# Designing a nanobody against a DUF3892 protein

The target is a DUF3892 domain-containing protein from Caldimonas.

Target sequence: MKEYEITCVTLAEGGTGHEHITHIGNLRGKWQLDLDTAISRIHQQLELFYTVDRHTGEHQYLRIVREEGKRPHLRVRAGGRWKDTLLELPPCNEHCALL

Starting nanobody: EVQLLESGGGLVQAGDSLRLSCAASGRTSDISAMGWFRQAPGKEREFVAAINWRSGSTYYADSVKGRFTISRDNAKNTVYLQMNSLKPEDTAIYYCAADELFVEGLVGNPEEYDYWGQGTQVTVSS

Predicted structure:
């Protein structure tokens, strides 16, 4: 199973929450992936996505969040806790090719 | 939401066998891994075994390798723990757990599992 580091996210215009993330990506790798495709790959056990904890170097994985009446979205969970890490990442830019 | 229900615990003698079952219900299509943990009085919950739900790959704590076998029945959304050659030190409450994400290096970490059963008591007398 391939694992990819996420270093950027794209939010829908005017959106501020995890449910508004439309793409995840990597600035150095110059790529981004739309949210529905990322969720599908996690669900099919094809790929994993992670952020790196700046203090420990630990890989902290993105998990699918499902709430009644809402579209699935992604959040980081580590040590049994849900994190706001994705919302703290810089936006992906025009150099991130859509995969 | 996933619900887990363990069954099959009981009182047995050292050397006996016992088979635990854990039935999953609810959003079971989201399950990527299932496992068994156990907790003896006064001790921390410890990893026993896990199975990747899609591939069937199995993982065991060193203390149970060769004696315990985890297996699954995907049609019934059920995982089993066959426990052979039971010892008094196997006495514990056994918990079933399910994880929506499979990360091989994290299967032994209870904090990575999303759903837990209520547990079933296994007591092994000498």
């Amino acid at each position: 199973m391939k694992e990819y580091e996420i270093t950027c996210v794209t939010l829908a215009e005017g959106g501020t929450g995890h449910e508004h993330i439309t793409h995840i990506g990597n600035l150095r790798g110059k790529w981004q992936l739309d949210l529905d495709t990322a969720i599908s790959r996690i669900h099919q056990q094809l790929e994993l996505f992670y952020t790196v904890d700046r203090h420990t170097g630990e890989h902290q994985y993105l998990r699918i969040v499902r709430e009644e009446g809402k579209r699935p979205h992604l959040r980081v969970r580590a040590g049994g806790r849900w994190k706001d890490t994705l919302l703290e990442l810089p936006p992906c830019n025009e150099h991130c090719a859509l995969l | 939401e996933v619900q887990l229900l363990e069954s099959g615990g009981g009182l047995v003698q050292a050397g006996d066998s016992l088979r635990l079952s854990c039935a999953a219900s609810g959003r079971t299509s989201d399950i990527s891994a299932m496992g068994w943990f156990r907790q003896a009085p006064g001790k921390e919950r410890e990893f026993v075994a896990a199975i990747n739900w899609r591939s069937g790959s199995t993982y065991y704590a060193d203390s149970v390798k060769g004696r315990f076998t985890i297996s699954r029945d995907n049609a019934k959304n059920t995982v089993y723990l066959q426990m052979n050659s039971l010892k008094p030190e196997d006495t514990a409450i056994y918990y079933c757990a399910a994880d929506e994400l499979f990360v091989e290096g994290l299967v032994g970490n209870p904090e990575e599992y999303d759903y837990w059963g209520q547990g079933t008591q296994v007591t092994v007398s000498s």

The site on the target spans a helix end (I42 to Q45), a strand surface (L48, Y61 to I64, R77) and loops carrying R66, G79 and G80. Numbering is sequential along each chain and follows no antibody scheme.

All structures and outcomes here are computed, by scoring predicted interfaces, and none is measured. Each mutant is built on and compared with the current lead, the best nanobody so far.

## The helix end and the arginines

What happens with D to Q at position 30, R to T at 54 and Y to W at 113? Computed binding goes down sharply. In the current lead, D30 forms a salt bridge with target R66, and R54 hydrogen-bonds to the backbone of target H43. The mutant cannot be placed reliably, so the cause stays unclear.

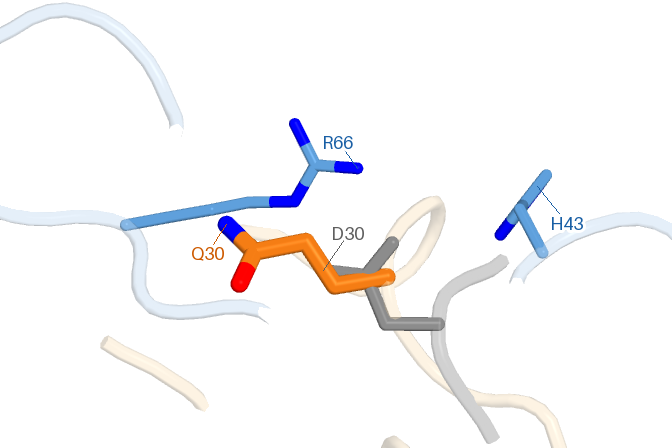
D to Q at position 30 near target H43 and R66, with the old side chain gray, the new one orange and target residues blue. Only one of the repeated predictions is pictured each time, with dashes for its possible hydrogen bonds; some don't hold up in repeat predictions, and the text doesn't count them.

Does E to T at position 111 matter? The score is about level, and the current lead stays. Both residues lie against target G79 and bond to target R77 through their backbone, which needs no particular side chain.

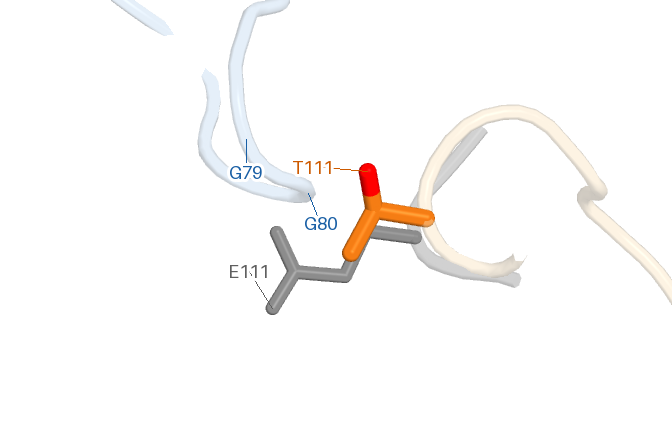
E to T at position 111, beside target G79 and G80.

How does S to D at position 32 fare? It is far inferior by the score. The serine's backbone bonds to target Q45, while the mutant has no dependable pose. A charge may be unwelcome beside this helix end.

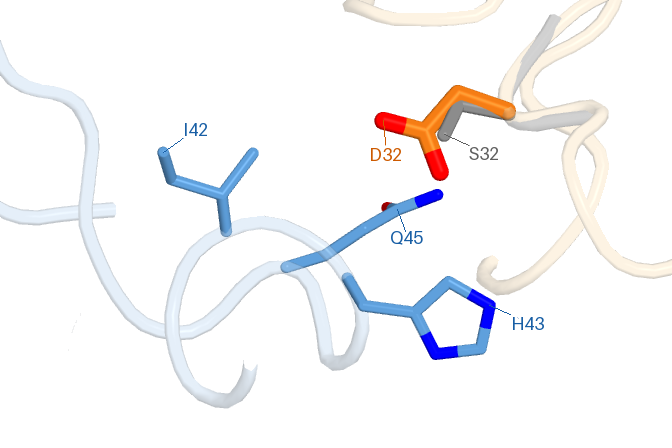
S to D at position 32, laid onto the current lead's pose, with target I42, H43 and Q45.

What about R to L at position 27 with E to I at 112? Computed binding falls steeply. R27 sits near the like charge of target R66, while E112 holds target R63 by a salt bridge and a backbone hydrogen bond. Losing that polar side chain may be the cost, but the mutant's placement is uncertain.

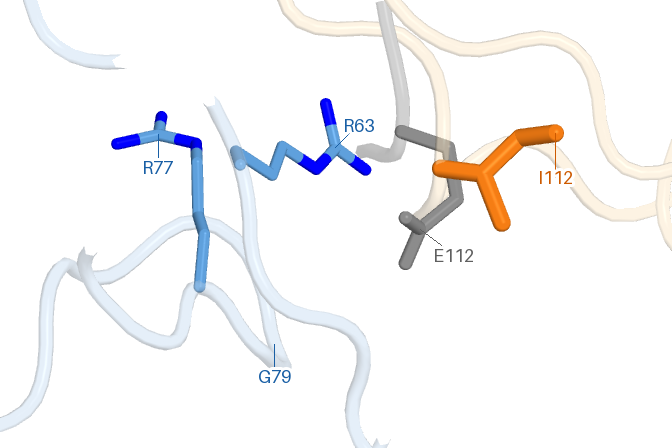
E to I at position 112, with target R63, R77 and G79.

What follows from S to K at position 32, D to N at 99 and Y to I at 113? The mutant is far inferior by the score. It removes the charge D99 pairs with target R63 and again makes position 32 charged. No trustworthy pose emerges to separate these effects.

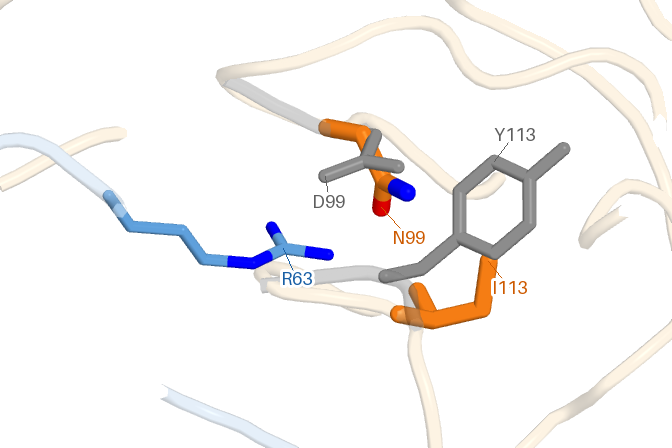
Y to I at position 113 and D to N at 99, laid onto the current lead's pose near target R63.

And S to Q at position 32 with R to L at 54? Computed binding goes up greatly, making this the current lead. Q32 reaches the backbone of target I42 and H43 with hydrogen bonds and rests on target Q45. L54 gives up arginine's bond to target H43 but still touches Q45. A long, neutral amide plausibly suits the exposed carbonyls of a helix end, though neither mutation is tested alone.

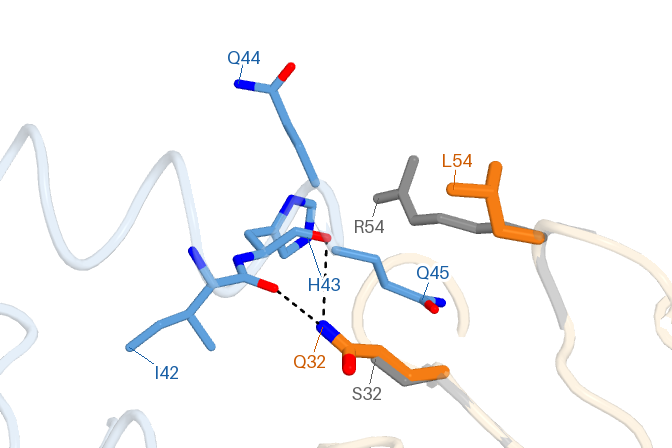
R to L at position 54 and S to Q at 32, with target I42, H43, Q44 and Q45.

## The strand surface and its neighbouring loops

What comes of Q to S at position 32, E to L at 100 and V to I at 103? Computed binding drops a long way. S32 bonds to target Q45 in place of the helix backbone, I103 keeps target Y61 but loses L48, and L100 finds no lasting partner. This fits a useful role for Q32 without isolating it.

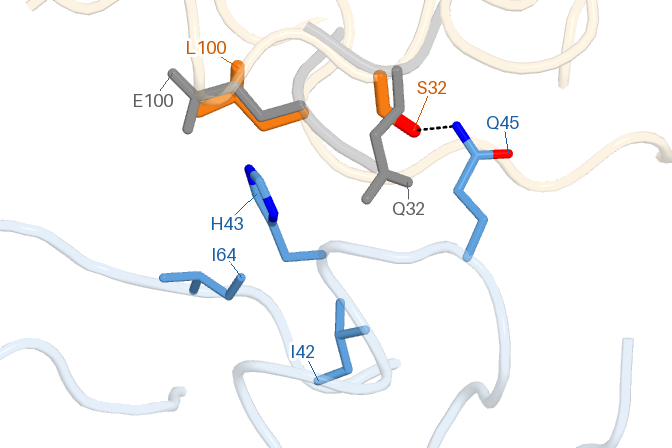
Q to S at position 32 and E to L at 100, with target I42, H43, Q45 and I64.

How do D to W at position 30, D to A at 99 and E to T at 111 combine? The mutant is superior by the score and becomes the current lead. W30 trades polar bonds to target H43 and R66 for packing across H43, I64 and R66, while binder E100 picks up a salt bridge to R66. A99 loses the bridge to target R63, and T111 preserves its predecessor's contacts. The broad ring may explain the gain, but the credit belongs to the set.

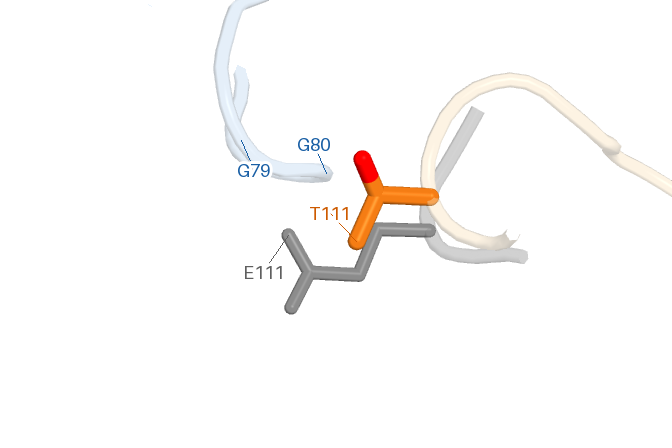
E to T at position 111, with target G79 and G80.

What about N to M at position 52, L to D at 106 and Y to E at 113? Computed binding goes down heavily, with no reliable pose. Methionine cannot replace the hydrogen bond from N52 to target Q45, and aspartate is probably a poor substitute for leucine against target Y61.

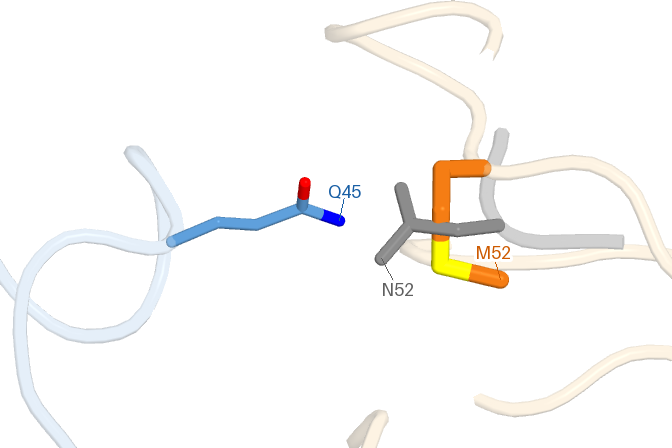
N to M at position 52, beside target Q45.

Where do W to D at position 30, N to S at 52 and T to E at 111 leave the design? It is far inferior by the score, and its placement is uncertain. The tryptophan ring is gone, and serine may be too short to reach target Q45. Both failed mutants at position 52 carry other mutations, so the importance of N52 remains an inference.

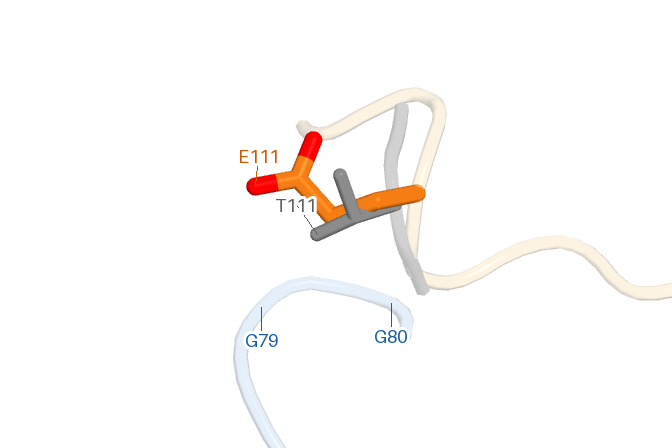
T to E at position 111, with target G79 and G80.

What do L to F at position 101 and D to N at 114 do? Computed binding goes down. F101 adds contacts with target I42 and Y61, but N114 loses the salt bridges to target R63 and R77, and binder W30 comes off target H43 and I64. The extra packing apparently does not repay those losses.

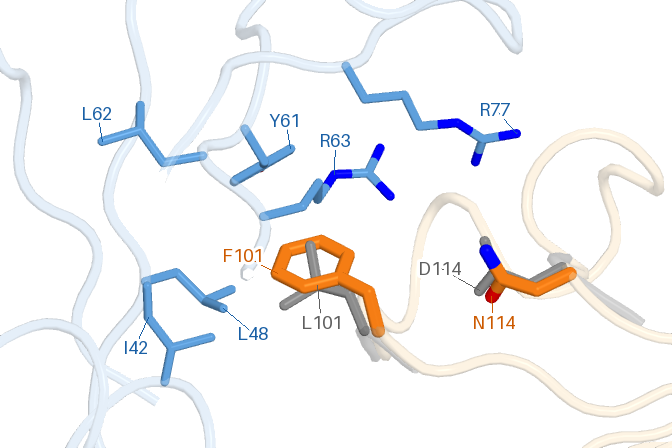
L to F at position 101 and D to N at 114, with target I42, L48, Y61, L62, R63 and R77.

Does R to W at position 27 change anything? Computed binding goes up, and the mutant becomes the current lead. W27 makes no stable target contact, but a positive charge near target R66 disappears, and binder S29 gains a hydrogen bond to target H43. Relief of repulsion is a likely reason, and the accompanying mutation at 112 may have masked it in the earlier leucine mutant.

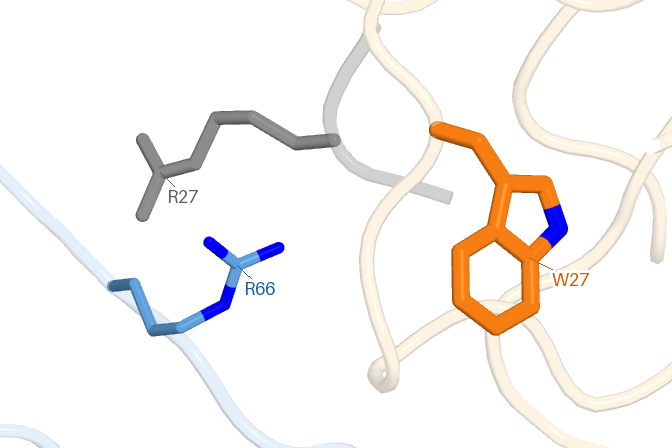
R to W at position 27, near target R66.

## Contacts along CDR1 and CDR3

How about S to G at position 29 with L to V at 106? By the score, the pair is far inferior. G29 loses both hydrogen bonds to target H43, and the shorter V106 no longer rests on target Y61. Either loss could matter.

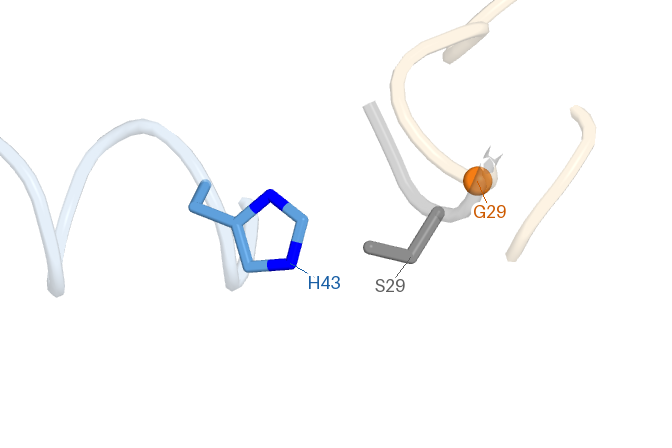
S to G at position 29, beside target H43.

What does Y to W at position 113 do alone? Computed binding hardly moves, and the mutation is not kept. Tyrosine only grazes target R77 and tryptophan has no consistent contact, so little seems to be at stake.

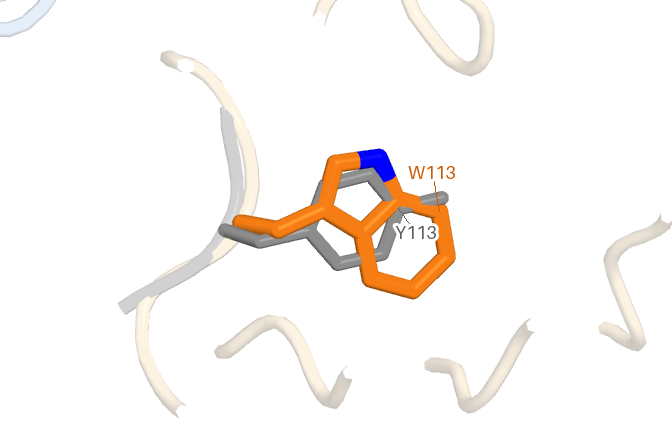
Y to W at position 113, with no target residue close enough to draw.

And E to Q at position 112 with D to W at 114? Computed binding goes down sharply. Q112 keeps its backbone bond to target R63, and W114 lies against target R77 and W82, but the salt bridges from both positions vanish. Binder T111 also loses its bond to target R77. Bulk seems a poor replacement for negative charge here.

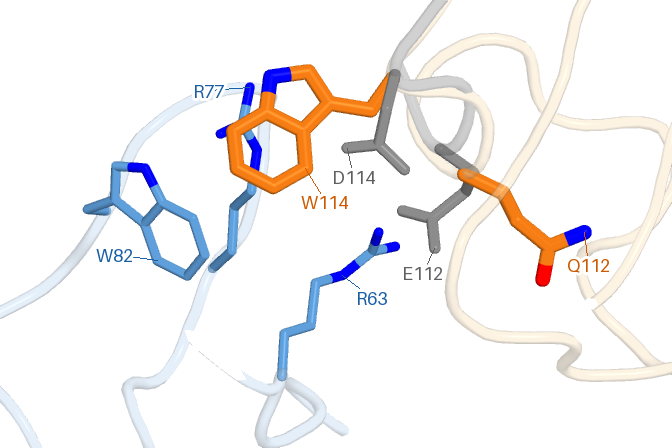
D to W at position 114 and E to Q at 112, with target R63, R77 and W82.

What happens with E to N at position 112? The score is essentially unchanged, so the current lead stays. N112 keeps the backbone bond to target R63 and replaces the salt bridge with a hydrogen bond. A neutral polar group appears sufficient while binder D114 supplies charge.

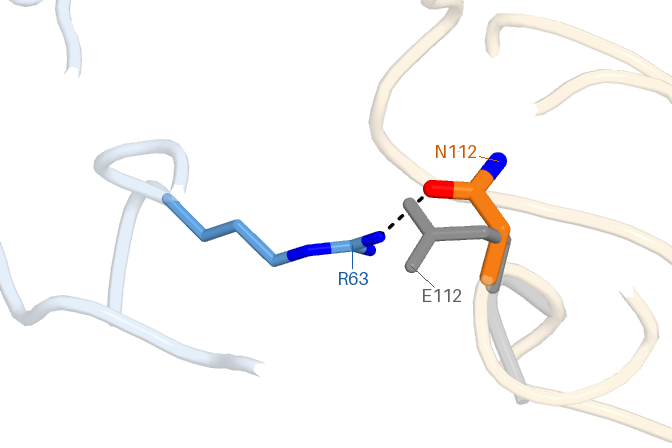
E to N at position 112, beside target R63.

How do F to S at position 102 and L to T at 106 fare? The mutant is far inferior by the score. Position 102 only brushes the target either way, whereas T106 loses target Y61 and binder T111 loses its bond to target R77. Every replacement of L106 accompanies a large drop, suggesting its hydrophobic reach matters, although none is tested alone.

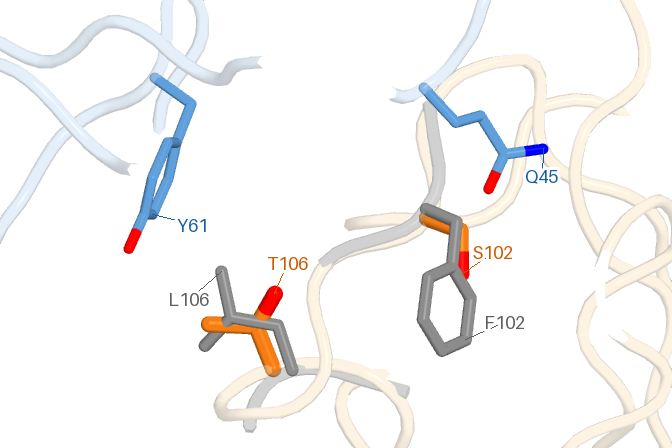
F to S at position 102 and L to T at 106, with target Q45 and Y61.

What about S to D at position 29? Computed binding holds about steady, and serine is retained. D29 loses the side-chain bond to target H43 but keeps the backbone one, which may be the more important.

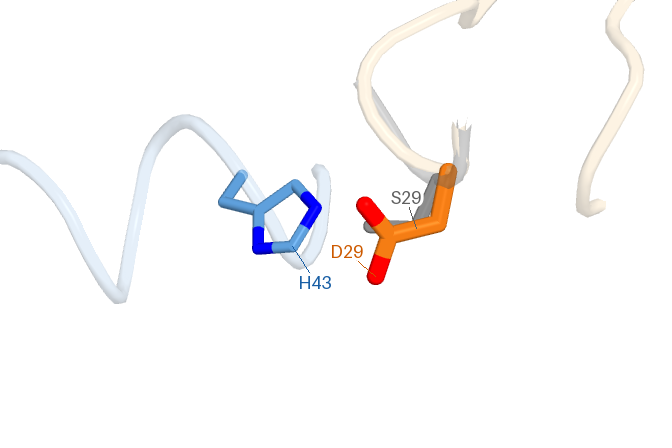
S to D at position 29, beside target H43.

## What this target wants from a binder

The best design is far superior to the start by the score, and its interface is predicted with confidence. It carries R to W at position 27, D to W at 30, S to Q at 32, R to L at 54, D to A at 99 and E to T at 111.

Final nanobody: EVQLLESGGGLVQAGDSLRLSCAASGWTSWIQAMGWFRQAPGKEREFVAAINWLSGSTYYADSVKGRFTISRDNAKNTVYLQMNSLKPEDTAIYYCAAAELFVEGLVGNPTEYDYWGQGTQVTVSS

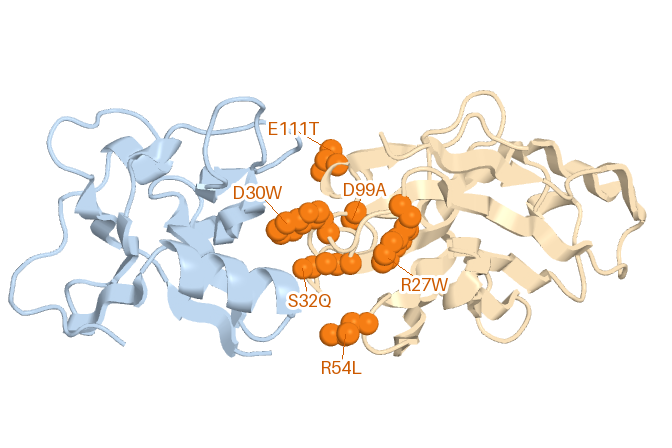
The final complex, with the target pale blue, the binder pale orange and side chains that differ from the start as orange spheres.

Around the target's helix end, the predictions favor hydrogen bonds from binder S29, Q32 and N52, flanked by packing from W30 and L54. Over target L48 and Y61, they favor the aliphatic binder residues L101, V103 and L106. The target's arginines suit acids at binder positions 100 and 114, a hydrogen-bonding side chain at 112 and backbone bonds from 111 and 112.

The predictions argue against positive charge near target R66, a charged residue at binder position 32, a shorter or polar one at 106, and loss of the acid at 114. Several of these preferences rest on combined mutations and remain tentative.